# Side-chain swaps in a minibinder for an AraC family ligand binding domain

The target is an AraC family ligand binding domain-containing protein from Betaproteobacteria.

Target sequence: MFEHPGEFVTFRPAPFLPGVELYTARLIEHAFSAHVHEGFSVGVIASGVERFRYRGSGHIADPATLVLLNPDEPHTGEAAAEGGWRYHMVYLQPAAMSAIAGPQVYFPQATIKDAALAQALSSAFIRMWQADEPLAAQTALTDAILGIAERHGRHARRV

Starting binder: DRSHLTPDERTRRLLELLKRLFREHPDRFRSLSAQPSPSGPFRILPSFRSKEELERFLRENLSPEERADIKESATFVF

The predicted pose of the binder on its target:
Amino acid sequence: MFEHPGEFVTFRPAPFLPGVELYTARLIEHAFSAHVHEGFSVGVIASGVERFRYRGSGHIADPATLVLLNPDEPHTGEAAAEGGWRYHMVYLQPAAMSAIAGPQVYFPQATIKDAALAQALSSAFIRMWQADEPLAAQTALTDAILGIAERHGRHARRV
Amino acid sequence: DRSHLTPDERTRRLLELLKRLFREHPDRFRSLSAQPSPSGPFRILPSFRSKEELERFLRENLSPEERADIKESATFVF
């Protein structure tokens, strides 16, 4: 339930990228209770600061921070400061992540301060959202996801 | 799995239907939003390129009952 009239969540599937979805939101008073997703969440804070719990720890994310959540792991989310927060989040089914970055990707750290990759992800997200140049936008997004997975991800052993 | 949206069951089911349709027909929608509503469950805002495209899409993909439900509950944006 939204608690403030300025809040919204907007959804789009990513053009030409099966299993990739885009979410952008502005949240002020609304807090997400613990929940899970079947895919990866690769996100950036567009404005404000998020507080969340993940794997038994508290985390803070600002616009220079990447938020990297693995499939099937519970997490929360809320504004860490008055005025709320906005986010851009790329949701990837495991098969879609594998197609971009190889099999069994795993993010050991949920929050990583990496201003350059956070900016690259945000820019690519906006280009995908606008869809004016679909091929260039697709390339920018997949490059950002690949770069994040290469720098901050691992490939788990087969289980 | 719980949504970040806390609607009554009917509005939540409609949002999930529209998300499924958007995934299946990504070029037919411009976007799909949820926002607060002062008098009831949250408001669903599917966006289409025109009223003509909306009406064609609804006829092609939904039963008459589903079309009535969507028109009662969603606010269409062009």

Every structure and binding effect described here is computed, and none is measured.

1. Binder R30, in the first strand, only grazes target R12. What does reversing its charge with R30E do?

Prediction: Binding is weaker, so the starting design remains the running best. E30 brushes target F11, R12 and P13, while binder F22 loses target R12 and binder T11 gains target M1. An acid near an arginine looks attractive, but no salt bridge forms, and the disturbed F22 contact may explain the loss.

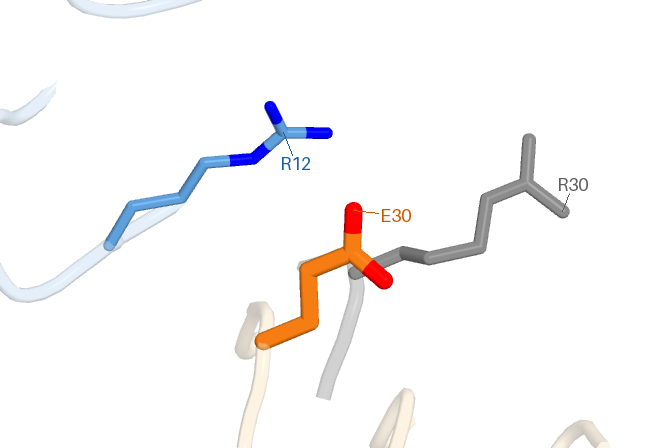
R30E beside target R12, with the old side chain gray, the new one orange and the target blue. Only one of the repeated predictions is pictured each time, with dashes for its possible hydrogen bonds; the discussion ignores those that don't recur across predictions.

2. Binder L32, in the first strand, shares a backbone hydrogen bond with target F11 and rests against it. How does L32S fare?

Prediction: The variant is predicted to bind far worse and is dropped. It has no reliable modelled position on the target. Serine can make the same backbone bond, so the likely cost is the loss of leucine's nonpolar bulk.

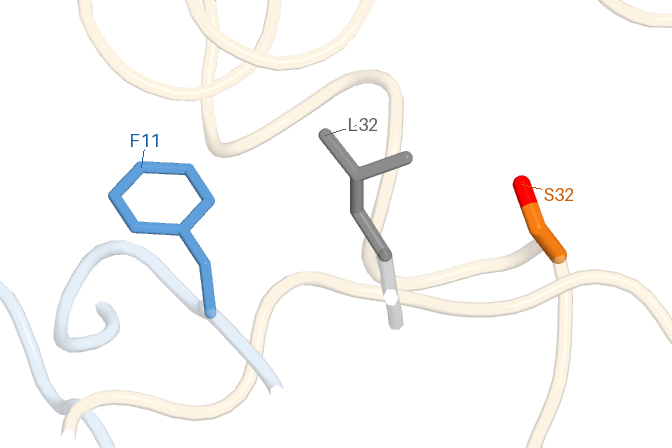
L32S near target F11, laid onto the earlier design's pose.

3. Binder R2, in a loop, has no lasting target contact, and strand residue S31 skims target T10, F11 and R12. What follows from R2E/S31T?

Prediction: Binding is essentially unchanged, and neither swap is kept. E2 stays unengaged and T31 settles against target T10 and R12, but binder F22 loses R12. These contact changes may offset each other.

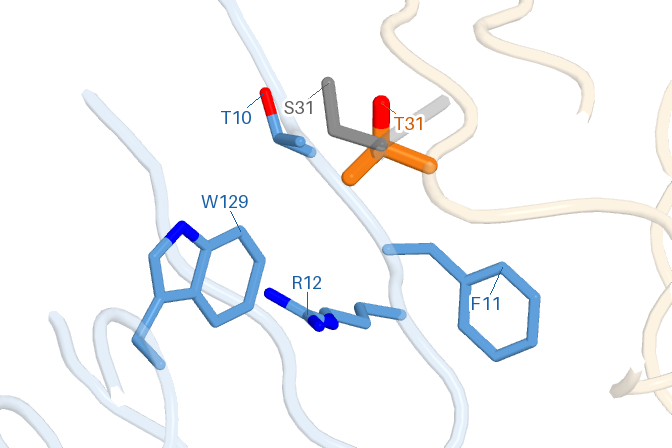
S31T with target T10, F11, R12 and W129.

4. Binder H4, in a loop, makes no consistent target contact, while R23, in the first helix, forms a salt bridge with target E21. What is the effect of H4D/R23F?

Prediction: A large predicted loss leaves the running best unchanged. No convincing bound arrangement emerges. Phenylalanine cannot pair with glutamate's charge, which makes R23F the likelier cause, though this round does not separate the swaps.

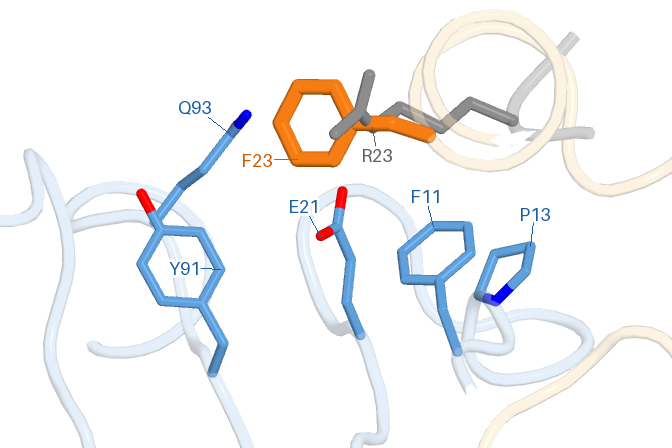
R23F on the earlier design's pose, with target F11, P13, E21, Y91 and Q93.

5. Binder L15, in the first helix, has no regular target partner, and P36, in the first strand, lies against target F2 and P5. How does L15F/P36V compare?

Prediction: This design is predicted to bind better and becomes the running best. F15 meets target M1, as do binder D8 and T11, and V36 touches target F2, E3 and P5. Binder F22 loses target R12 and P13. Phenylalanine reaches farther than leucine, and valine suits a strand better than proline, so either swap or both could be responsible.

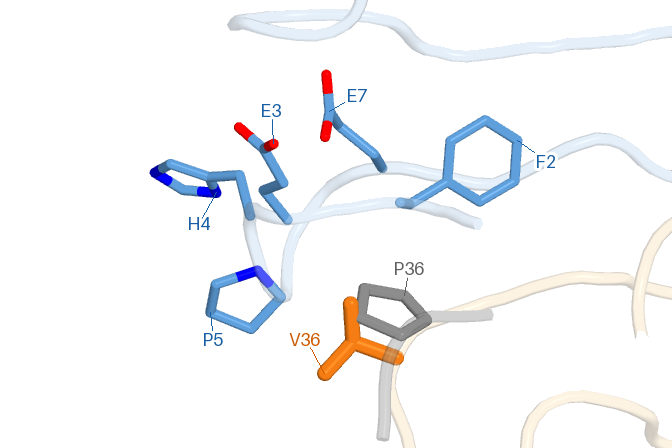
P36V with target F2, E3, H4, P5 and E7.

6. Binder K19, in the first helix, leans on target F11 and Y23. What happens with K19L?

Prediction: The swap brings a predicted gain and is carried forward. The binder shifts, with L19 and F15 both against target F11. Binder F22 regains target R12 and P13, and the contacts with target M1 disappear. Leucine probably suits the aromatic face of F11 because it covers the ring without bringing a charge along.

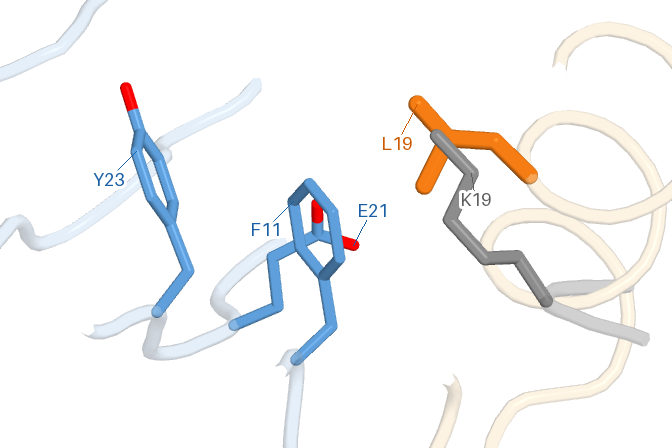
K19L with target F11, E21 and Y23.

7. Binder A34, in the first strand, makes a backbone hydrogen bond with target V9 and touches target F32. What does A34Q do?

Prediction: Predicted binding is far weaker, and alanine stays. The variant cannot be placed with confidence. A long polar side chain may not fit where the paired strands lie close to a target phenylalanine.

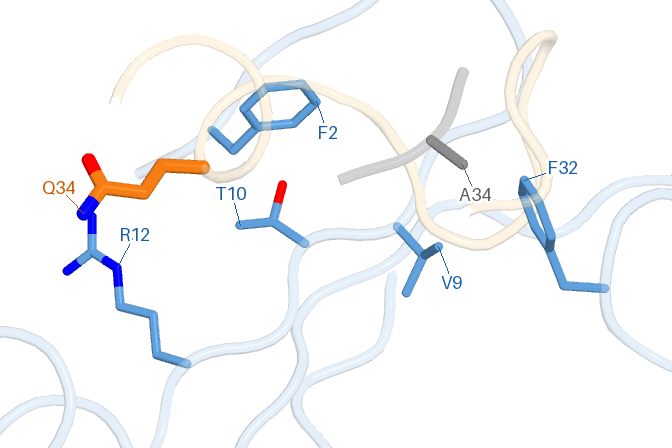
A34Q on the earlier design's pose, with target F2, V9, T10, R12 and F32.

8. Binder F15 now sits against target V9, F11 and F32. How does F15I, another nonpolar side chain, perform?

Prediction: The result is a large predicted loss, so F15 remains. No dependable complex is modelled. Being nonpolar is apparently not enough here: isoleucine, like the original leucine, lacks the ring's reach and flat surface, and its branching is less suited to a helix.

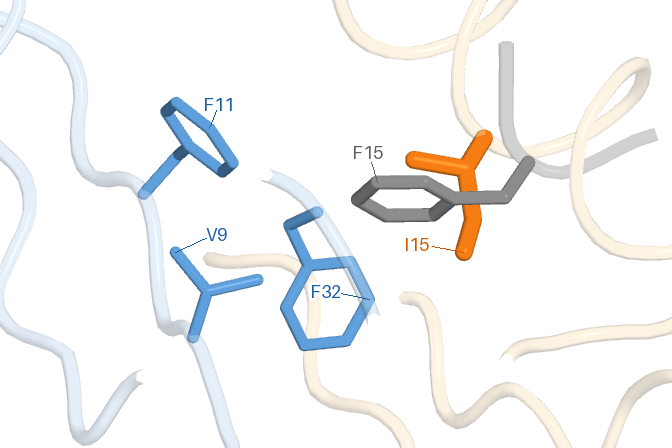
F15I on the earlier design's pose, with target V9, F11 and F32.

9. Binder R12, in the first helix, hydrogen-bonds to the backbone of target A31, and binder L32 pairs with the backbone of target F11. What comes of R12H/L32I?

Prediction: Predicted binding holds about level, and the running best stands. H12 only brushes target M1, while I32 keeps the backbone bond and rests on target F11. Binder D8 and F15 regain target M1, and binder R23 bonds to target Y23, but binder V36 loses a backbone bond to target E7. Unlike serine, isoleucine seems to preserve the bulk needed at position 32.

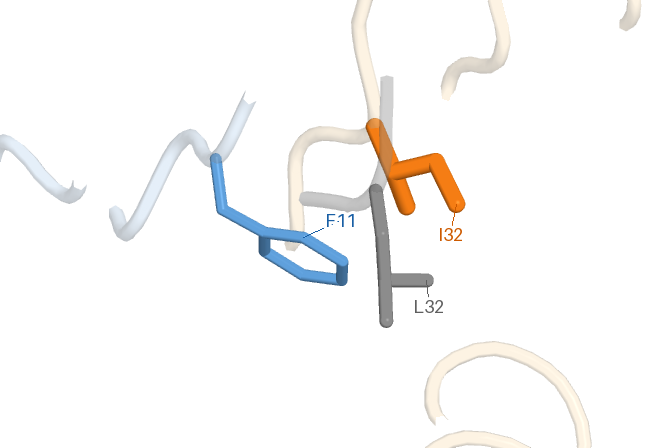
L32I beside target F11.

10. Binder V36 shares a backbone hydrogen bond with target E7, and loop residue P38 lightly touches target P5. What does V36Y/P38H change?

Prediction: The pair is predicted to bind much worse and is set aside. Its placement is uncertain, so contacts cannot explain the result. Tyrosine may crowd the end of the strand, or losing proline may loosen the loop.

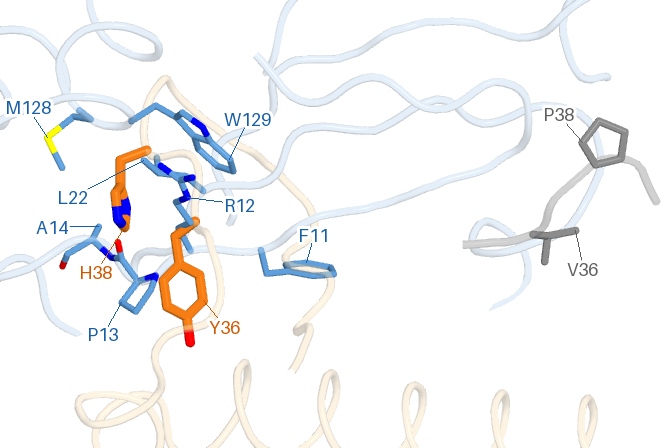
V36Y/P38H on the earlier design's pose, with target residues including F11, R12, P13 and W129.

11. Binder R23 forms its salt bridge with target E21 and also lies against target Y91, while loop residue S37 grazes target H4. How does R23Y/S37N fare?

Prediction: Predicted binding is much weaker, and both swaps are discarded. No trustworthy bound structure results. Tyrosine can hydrogen-bond but lacks a positive charge, so the missing salt bridge is a plausible cause, although S37N may contribute.

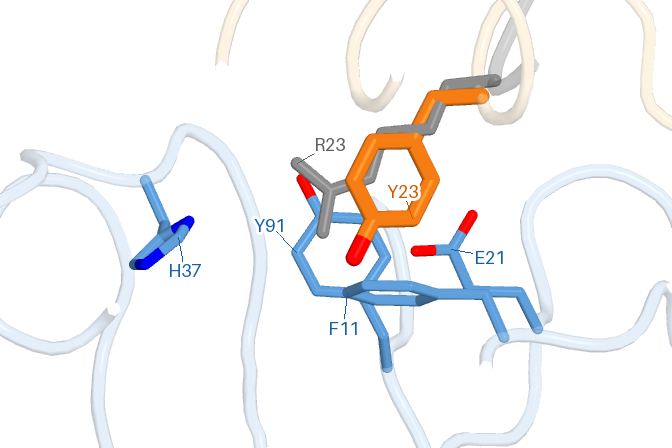
R23Y on the earlier design's pose, with target F11, E21, H37 and Y91.

12. Binder F22, in the first helix, nestles among target F11, R12, P13 and E21. What does adding a hydroxyl through F22Y do?

Prediction: There is a large predicted loss, and F22 is retained. Y22 keeps all those neighbours and adds a hydrogen bond to the backbone of target R12, so the contacts do not explain the outcome. Perhaps stripping water from the hydroxyl costs more than the bond returns.

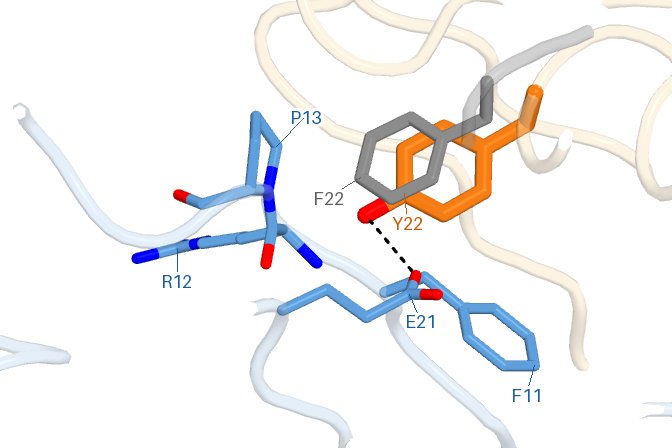
F22Y with target F11, R12, P13 and E21.

13. Binder L19 covers target F11, and binder L32 bonds to that residue's backbone. What is expected of L19R/L32E?

Prediction: This variant is predicted to bind far worse, so both leucines stay. It finds no well-defined position. Charges around a nonpolar ring are probably unfavourable, in keeping with rounds 2 and 6, but neither swap can be blamed alone.

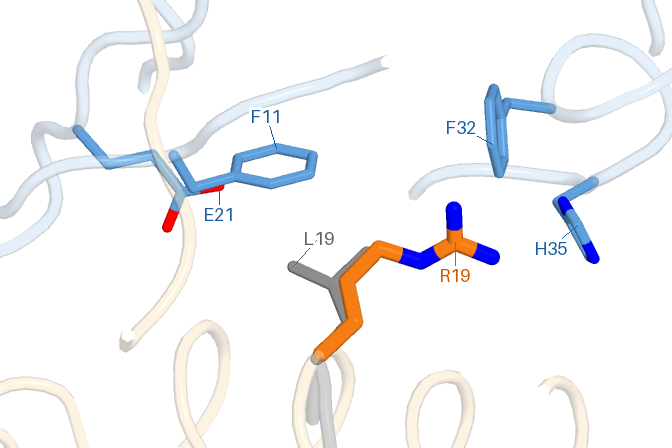
L19R on the earlier design's pose, with target F11, E21, F32 and H35.

14. Binder R30 makes only glancing contact with target R12 and P13. How does R30V compare?

Prediction: Predicted binding is about the same, and the swap is not adopted. V30 skims the same residues. Arginine's charge seems dispensable at this peripheral position, although round 1 suggests that an acid is unwelcome.

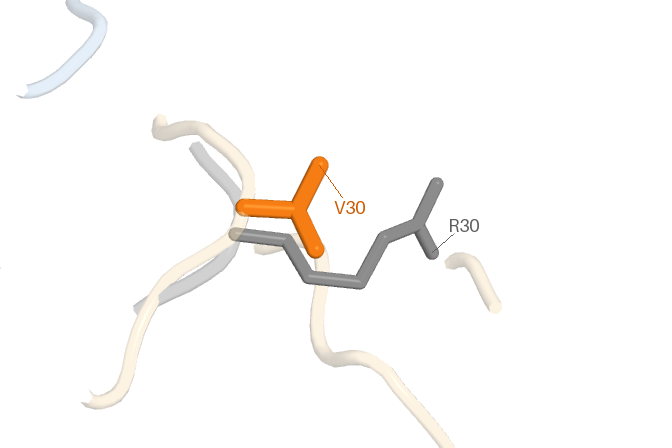
R30V, with no target residue near enough to be drawn.

15. Binder E16, in the first helix, touches and hydrogen-bonds to target H35, and binder R23 engages target E21 and Y91. What follows from E16Q/R23V?

Prediction: A large predicted loss rules the pair out. The binder has no secure modelled placement. Valine is short and uncharged and cannot keep the salt bridge to target E21, the likely problem, though E16Q may also matter.

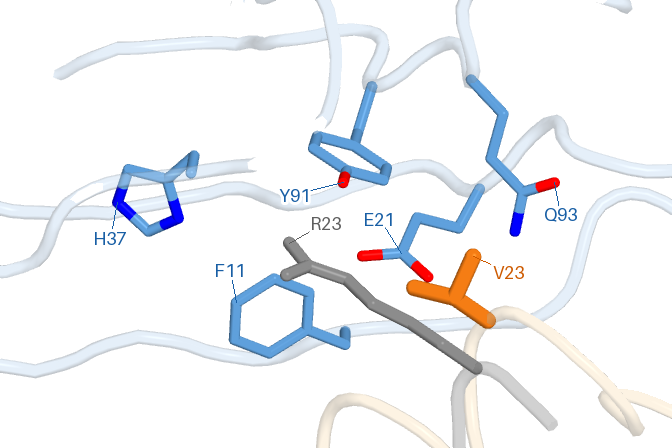
R23V on the earlier design's pose, with target F11, E21, H37, Y91 and Q93.

16. Binder S33, in the first strand, touches and hydrogen-bonds to target T10. What does the extra methyl group of S33T do?

Prediction: Predicted binding is stronger, and this becomes the running best. T33 keeps target T10 and also touches and hydrogen-bonds to target H4. The binder shifts: its V36 rests on target E7, its S37 makes a backbone hydrogen bond to target H30, and its P38 meets target E29. Threonine likely helps by keeping the hydroxyl while favouring a strand.

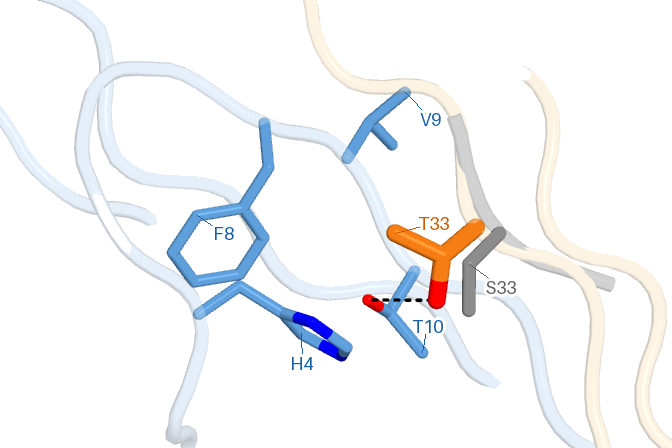
S33T with target H4, F8, V9 and T10.

The best design overall carries L15F/K19L/S33T/P36V. It is predicted to bind far better than the starting design, and its interface is modelled with confidence.

Final binder: DRSHLTPDERTRRLFELLLRLFREHPDRFRSLTAQVSPSGPFRILPSFRSKEELERFLRENLSPEERADIKESATFVF

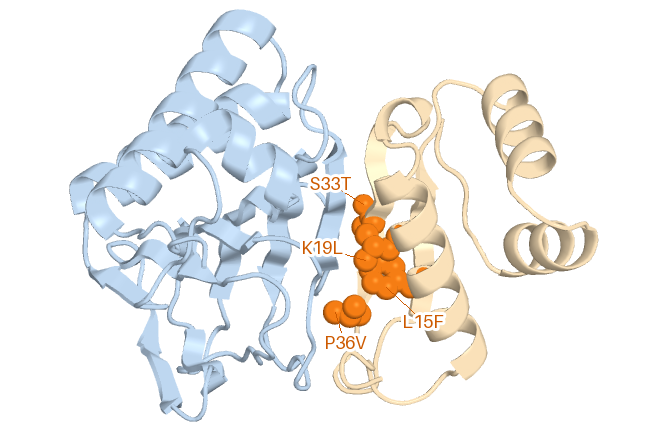
The final complex, with the target pale blue, the binder pale orange and side chains that differ from the start as orange spheres.

Against this target, the predictions favor a strand whose backbone pairs with target F11, V9 and E7 through binder positions 32, 34 and 36. They favor leucine or isoleucine at 32, threonine at 33 to reach target H4 and T10, and a small alanine at 34. Valine fits at 36, although its predicted gain comes together with L15F.

On the binder's helix, they favor phenylalanine at 15 and 22 and leucine at 19, all gathered around target F11, plus arginine at 23 to pair with target E21. Every replacement of R23 accompanies a large predicted loss, though always alongside another swap.

The predictions argue against polar or charged replacements around target F11, even a hydroxyl that adds a hydrogen bond. In the binder, they also discourage isoleucine at 15, an acid at 30, a long polar side chain at 34, and tyrosine at 36 combined with histidine at 38.